The target was a DUF2935 domain-containing protein from Clostridiaceae.

Target sequence: MWTEISSEHPIFLKTVAELTNKNLMEETVSRLDDIHNEFAELNKRVKNFYRPNYNTAQYIFPGARRKAIELCWQFLRLDREALRLYDELKNEGLEDKVWQTLVEHIIHEQKYMYRLFRMLLDQIQGADVEKPCKL

Starting minibinder sequence: QFPFLDFSFFKNEKALDRFLAYASQGLTPAERPIFDDFQAKMRAAFRNIPDPEARRREQIKLLIQYLRRLQAVNQ

The predicted pose of the binder on its target:
């Protein structure tokens, strides 16, 4: 779910930019497409991971735990790159309140997901399974 | 639960319902008729535009128009 939502944000922003007559540079459009594709690919990996390891007891197995850690790090890296780009996108419509509202909301959602994945990663790596992070 | 304002409202009416539930929170009396019109148009897109990609584009246009109307009434 989180990776699917994250993959839709770049496409949504690209469409809004077109409909509000933003003249995004070709490089910026390419970065949006790259972020979409990378999150979409990560979403496939997460779904494949869940399918074979659907039972939560699978995290007691070292291989499944290592895979979960890898996927969390991949999400955090992509999310950081996305947040950098979205912050730059604010400059494309400084006087467009609708653009600012939509970009800021998407930034808020990605920051929330960053915190969730950060907490999940810390839970898996350094702690026993004593207490899961609150959502 | 914190519902994300995910912008997948074009995929099916269940996704639209989740989006609209979030968007309808805290409406003032001045905002209510603007939202009702927006909601009606977003739902009509499912009846009138069977292609999901075309529907998405129209619904994003409707969202932009809605946000502009909200800003005008709240200035």
């Amino acid at each position: 779910m989180w990776t699917e939502i994250s993959s839709e944000h770049p496409i949504f922003l690209k469409t809004v930019a077109e409909l509000t007559n933003k003249n995004l540079m070709e490089e910026t459009v390419s970065r949006l497409d790259d972020i979409h594709n990378e999150f979409a690919e990560l979403n496939k990996r997460v779904k494949n991971f869940y399918r074979p390891n659907y039972n939560t007891a699978q995290y007691i197995f070292p291989g499944a735990r290592r895979k979960a850690i890898e996927l969390c790090w991949q999400f955090l890296r992509l999310d950081r790159e996305a947040l950098r780009l979205y912050d730059e996108l604010k400059n494309e419509g400084l006087e467009d309140k609708v653009w600012q509202t939509l970009v800021e909301h998407i930034i808020h959602e990605q920051k929330y997901m960053y915190r969730l994945f950060r907490m999940l990663l810390d839970q898996i790596q350094g702690a026993d399974v004593e207490k899961p992070c609150k959502l | 639960q914190f519902p994300f304002l995910d912008f997948s409202f074009f995929k099916n009416e269940k996704a639209l319902d989740r989006f609209l539930a979030y968007a309808s929170q805290g409406l003032t009396p001045a905002e209510r008729p603007i939202f009702d019109d927006f909601q009606a148009k977003m739902r009509a897109a499912f009846r009138n535009i069977p292609d999901p990609e075309a529907r998405r584009r129209e619904q994003i246009k409707l969202l932009i128009q809605y946000l502009r109307r909200l800003q005008a009434v709240n200035q």

All structures and all effects of sequence changes were inferred from computational predictions, and none was measured.

## Variant 1: L5I

We began in the binder's N-terminal loop with L5I. The leucine rested against target H105, and a backbone hydrogen bond tied it to E109. The substitution was predicted to be neutral, so the starting design remained our template, the best design so far. Isoleucine kept both interactions, which probably explains the tie.

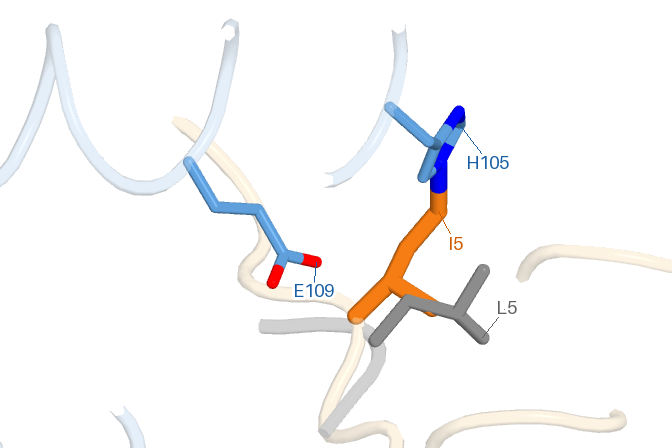
L5I, with the old side chain in gray, the new one in orange, and target H105 and E109 in blue. Dashes in these pictures mark polar contacts in a single prediction; the description keeps to bonds found in a majority of the models.

## Variant 2: I60F

In the binder's third helix, I60F enlarged a residue nestled among target F12, T15 and L19. This variant was inferior by the score. It could not be placed reliably, but perhaps the ring was too bulky there.

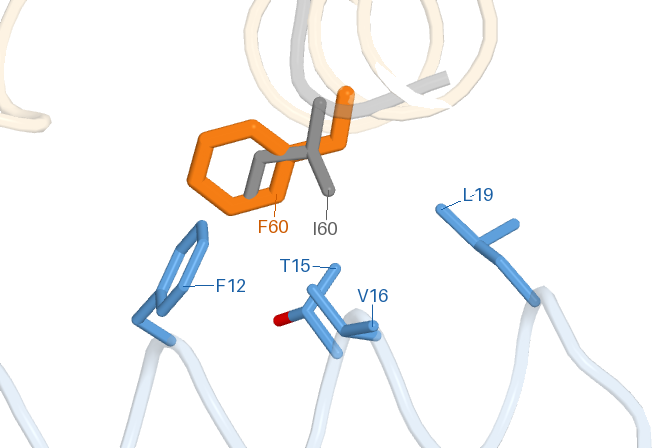
I60F beside target F12, T15, V16 and L19.

## Variant 3: L67P and Q71E

Farther along that helix, L67P replaced a leucine touching target V98 and L102, and Q71E a glutamine touching K97. The pair was predicted to be strongly deleterious. The binding geometry was uncertain. Proline probably disrupted the helix, although its effect was not isolated.

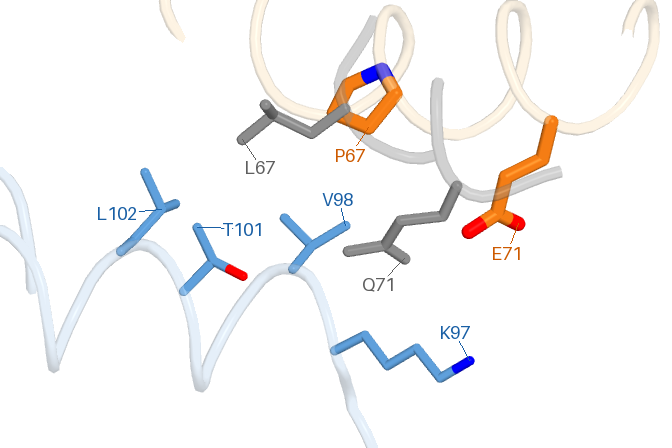
L67P and Q71E with target K97, V98, T101 and L102.

## Variant 4: L5H and I64F

Next, L5H changed the leucine beside target H105, while I64F changed a helix residue lying against target V16, L19 and T20. By the score, the result was inferior. With no dependable pose, crowding at position 64 was only one possible explanation.

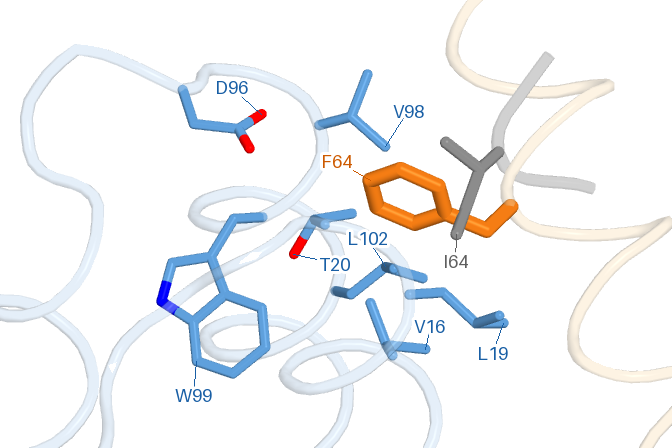
I64F amid target residues including V16, L19 and T20.

## Variant 5: F4M

Back in the loop, F4M replaced a ring that reached target W2, I5, E109, Y112 and M113. The prediction was neutral. Methionine let go of W2 and I5 but held the rest, so a flexible hydrophobic side chain apparently sufficed.

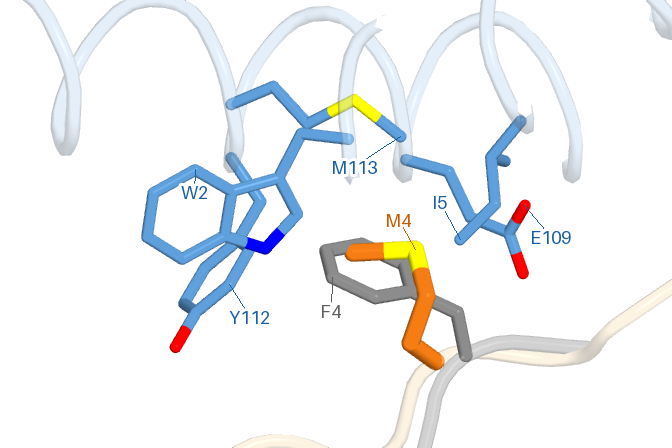
F4M with target W2, I5, E109, Y112 and M113.

## Variant 6: L5F and R68P

Here L5F, beside target H105, came with R68P, at a third-helix position that only grazed target T20 and V98. Together they were predicted to be deleterious. No trustworthy arrangement emerged. Proline, which cannot donate a backbone hydrogen bond, may have weakened the helix.

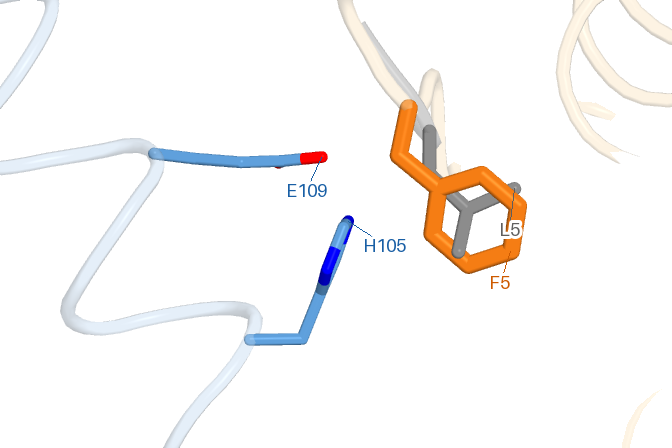
L5F near target H105 and E109.

## Variant 7: I64S and L67E

I64S replaced the binder's contact with target V16, L19 and T20, and L67E its contact with V98 and L102. This variant was far inferior by the score. Its placement was unresolved, but a small hydroxyl and a carboxylate would presumably cover that nonpolar surface poorly.

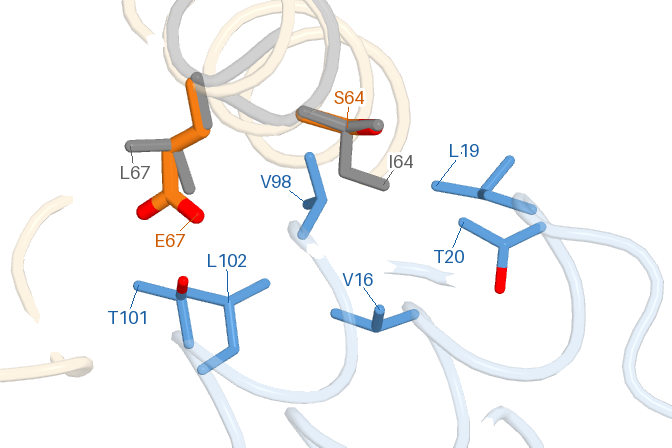
I64S and L67E laid onto the earlier design's pose, near target V16, L19, T20, V98 and L102.

## Variant 8: L63R

L63R put arginine where a third-helix leucine had leaned on target F12. It was predicted to be beneficial and became the template. Arginine lay against target L102, perhaps using its long aliphatic stem, while binder L5 slipped off target H105. These contacts did not clearly explain the gain.

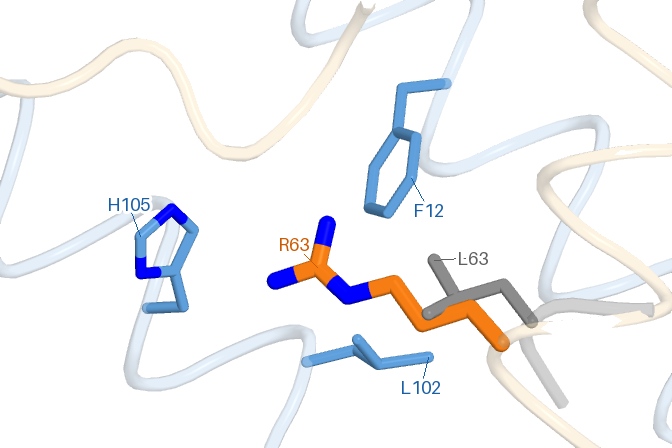
L63R with target F12, L102 and H105.

## Variant 9: F2A and L5Y

On this template, F2A and L5Y altered loop residues that only brushed target Y112 and E109, respectively. The score was essentially unchanged. Alanine had no lasting contact and tyrosine still skimmed E109, suggesting that little was at stake. Binder R56 gained a hydrogen bond to the backbone of target E8.

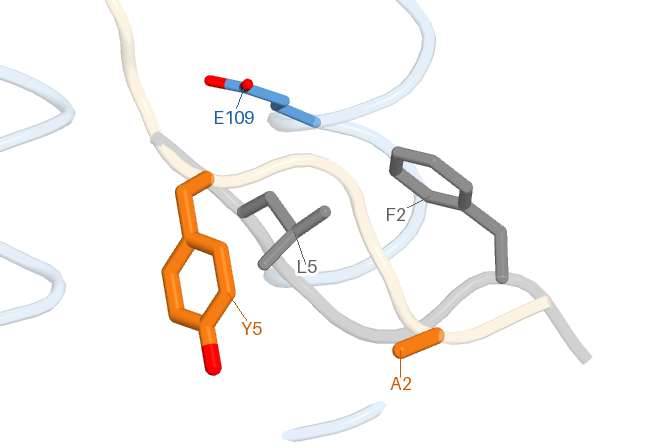
F2A and L5Y, shown with target E109.

## Variant 10: D6N

D6N removed a negative charge from the loop, close to the similarly charged target E109. The substitution was predicted to be neutral. Asparagine made a backbone hydrogen bond with E109, and binder L5 reached target I5, but relieving the repulsion apparently mattered little.

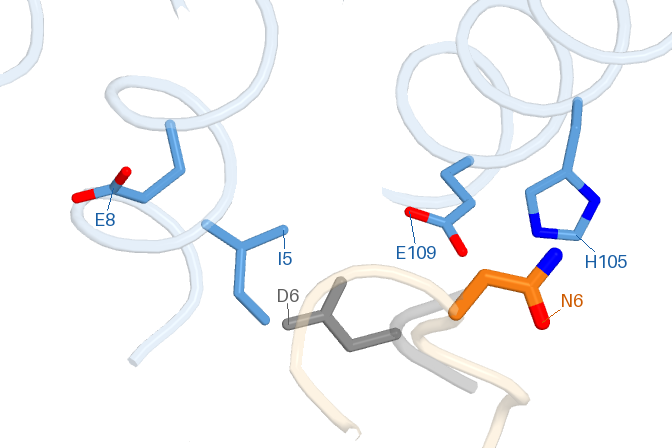
D6N with target I5, E8, H105 and E109.

## Variant 11: F10Y and R63L

F10Y added a hydroxyl to a loop residue with no stable target contact, while R63L returned the arginine on target L102 to leucine. The variant was far superior by the score and became the template. Y10 lay against target E8 and hydrogen-bonded to it, and L63 rejoined target F12. Binder L5 and Y22 regained target H105, and binder I60 reached target V16. Only F10Y separated this design from the start, which it also far surpassed, so the tyrosine earned the credit, probably through its hydrogen bond.

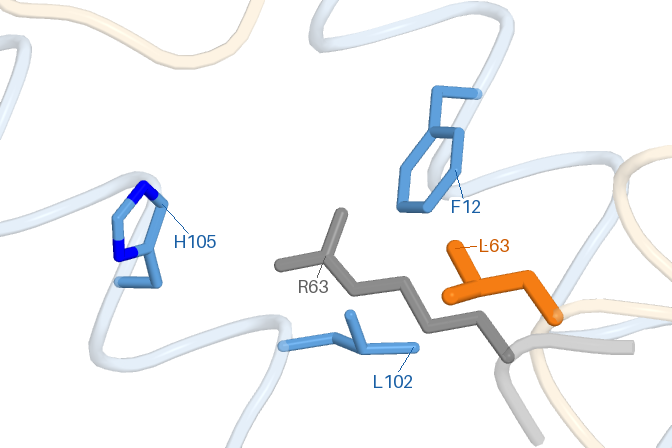
R63L with target F12, L102 and H105.

## Variant 12: Y10F and V73L

Y10F removed the hydroxyl bonded to target E8, and V73L changed a third-helix residue that did not engage the target. The combination was predicted to be strongly deleterious. F10 only grazed E8, L73 stayed uninvolved, and binder F4, I60 and K61 lost contacts. The missing hydroxyl was the likelier cause.

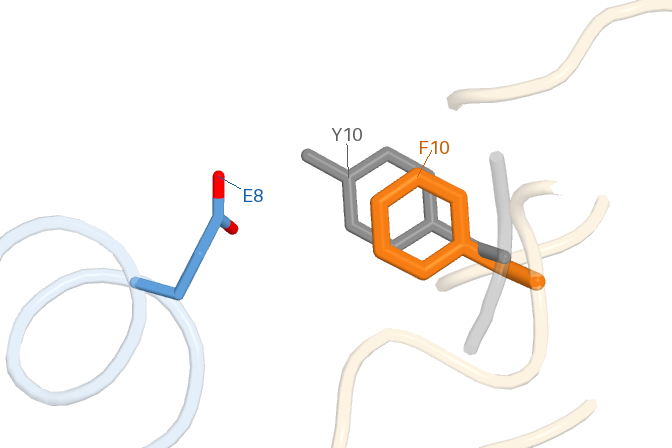
Y10F beside target E8.

## Variant 13: L5E

L5E put an acid where leucine met target H105 and shared a backbone hydrogen bond with E109. By the score, it was far inferior. Glutamate scarcely reached H105, the hydrogen bond disappeared, and binder Y22 also left H105. Repulsion from E109 may have displaced the loop.

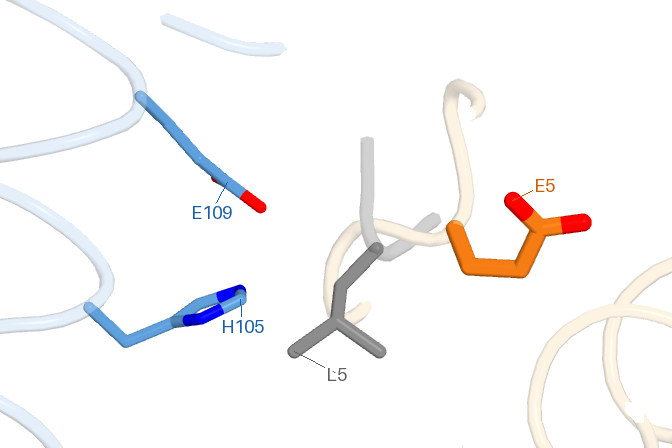
L5E near target H105 and E109.

## Variant 14: F4E

One position earlier, F4E replaced the ring lying among target W2, I5, E109, Y112 and M113. The predicted effect was severely deleterious. Glutamate found no stable partner, although binder P3 now touched W2. This largely hydrophobic patch had accepted methionine, but probably disfavored a negative charge beside E109.

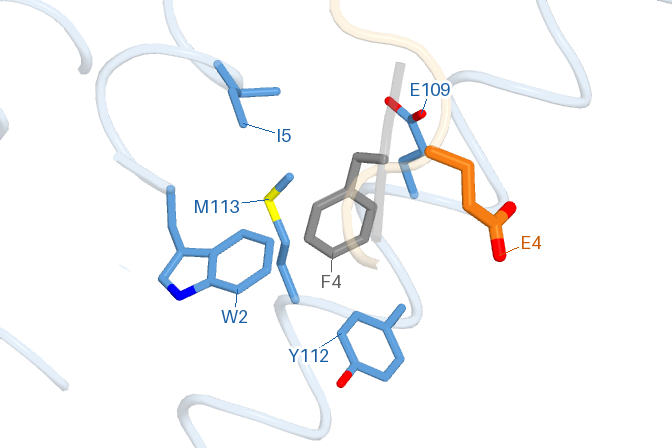
F4E with target W2, I5, E109, Y112 and M113.

## Variant 15: L5R and Y10R

L5R and Y10R brought positive charge to the loop, where leucine had engaged target H105 and E109, and tyrosine target E8. The pair was far inferior by the score. R10 formed a salt bridge with E8, but R5 only brushed E109, and binder F4 lost target W2, I5 and E109. Pairing charges apparently could not make up for the lost packing.

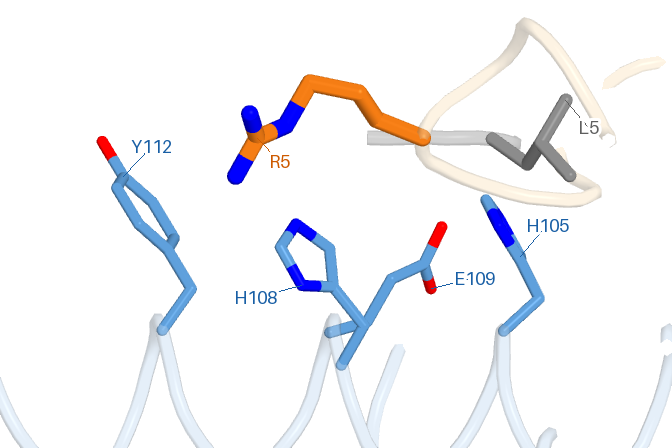
L5R with target H105, H108, E109 and Y112.

## Variant 16: Q71E

Now Q71E came alone, at the helix position touching target K97. It was predicted to be deleterious. Glutamate still lay against the lysine without forming a salt bridge, and the contacts left the decline unexplained.

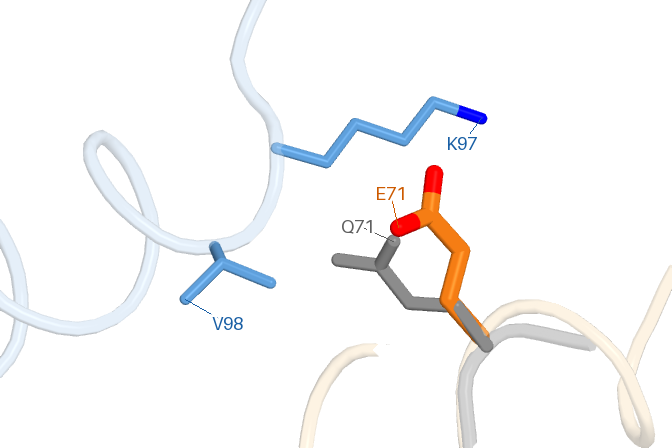
Q71E beside target K97 and V98.

## Variant 17: F9V

F9V shortened a loop residue that rested on target F12. The variant proved far inferior by the score. Valine made no persistent contact, and binder F7 and Y22 both lost target H105, though binder R56 gained a bond to the backbone of target E8. The ring may have both covered F12 and braced the loop.

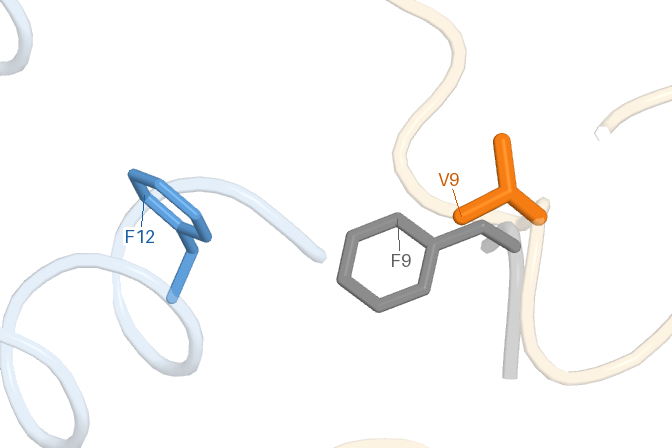
F9V beside target F12.

## Variant 18: L5Y and Q71E

L5Y, at the contact with target H105 and E109, was combined with Q71E, at target K97. The prediction was deleterious. Both new residues preserved those contacts, while binder F4 lost target I5. Since Q71E alone had fared similarly, tyrosine may have cost little.

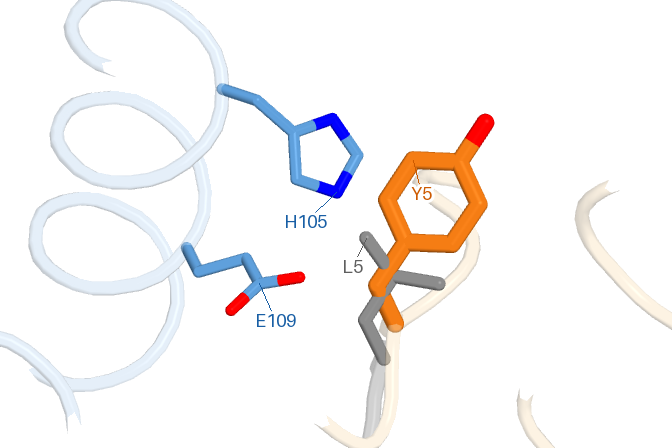
L5Y near target H105 and E109.

## Variant 19: F2W and R56K

F2W enlarged a loop residue touching target I5, and R56K shortened a third-helix residue salt-bridged to target E8. This variant was inferior by the score. Tryptophan reached target M1 and W2, but lysine lost the bridge and only skimmed target I11 and T15. Binder Y10 also stopped packing against E8. A looser hold on E8 was a plausible cause, though neither substitution was tested alone.

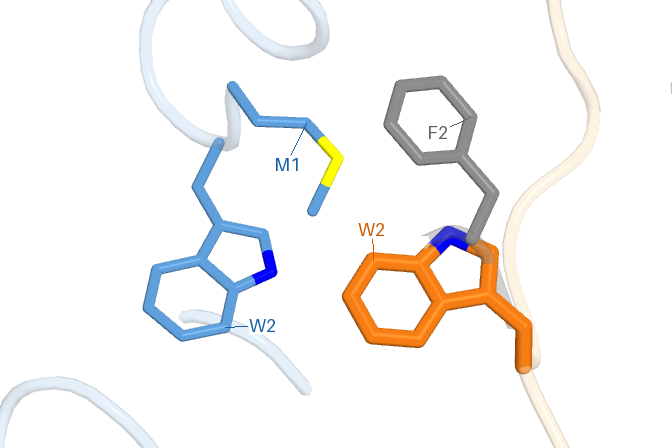
F2W with target M1 and W2, the old binder laid onto the new pose.

## The best design and what the predictions favored

The best design was variant 11, which differed from the start only by F10Y and had a confidently predicted interface.

Final sequence: QFPFLDFSFYKNEKALDRFLAYASQGLTPAERPIFDDFQAKMRAAFRNIPDPEARRREQIKLLIQYLRRLQAVNQ

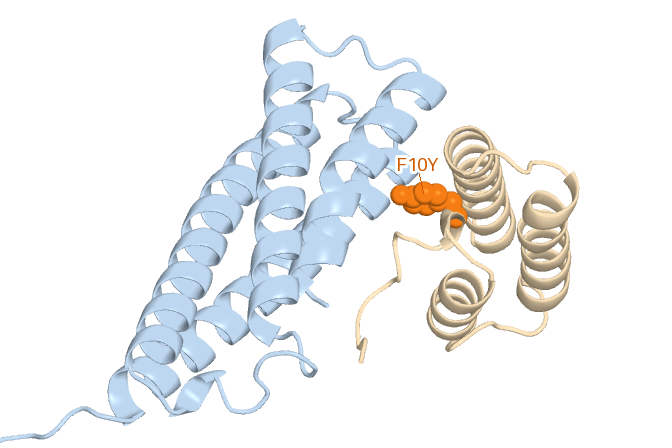
The final complex, with the target in pale blue, the binder in pale orange and the F10Y side chain as orange spheres.

So what did this target want? In the binder's loop, the predictions favored a large hydrophobic residue at position 4 against target Y112 and M113, an uncharged one such as leucine or isoleucine at 5 beside target H105, and phenylalanine at 9 on target F12. At 10 they favored tyrosine, hydrogen-bonded to target E8, which binder K11 and R56 also held through salt bridges. Binder F7 made broad contacts but was never varied.

On the third helix, they favored aliphatic I60, I64 and L67 over the target surface around V16, L19, V98 and L102, and glutamine over glutamate at 71. Position 63 accepted leucine or arginine. Arginine was superior in the starting background but was never tried with Y10.

The predictions argued against acids at binder positions 4 and 5, valine at 9 and an aromatic ring at 60. From paired substitutions only, they also cautioned against arginines at 5 and 10, a ring at 64, polar residues at 64 and 67, and proline within the helix.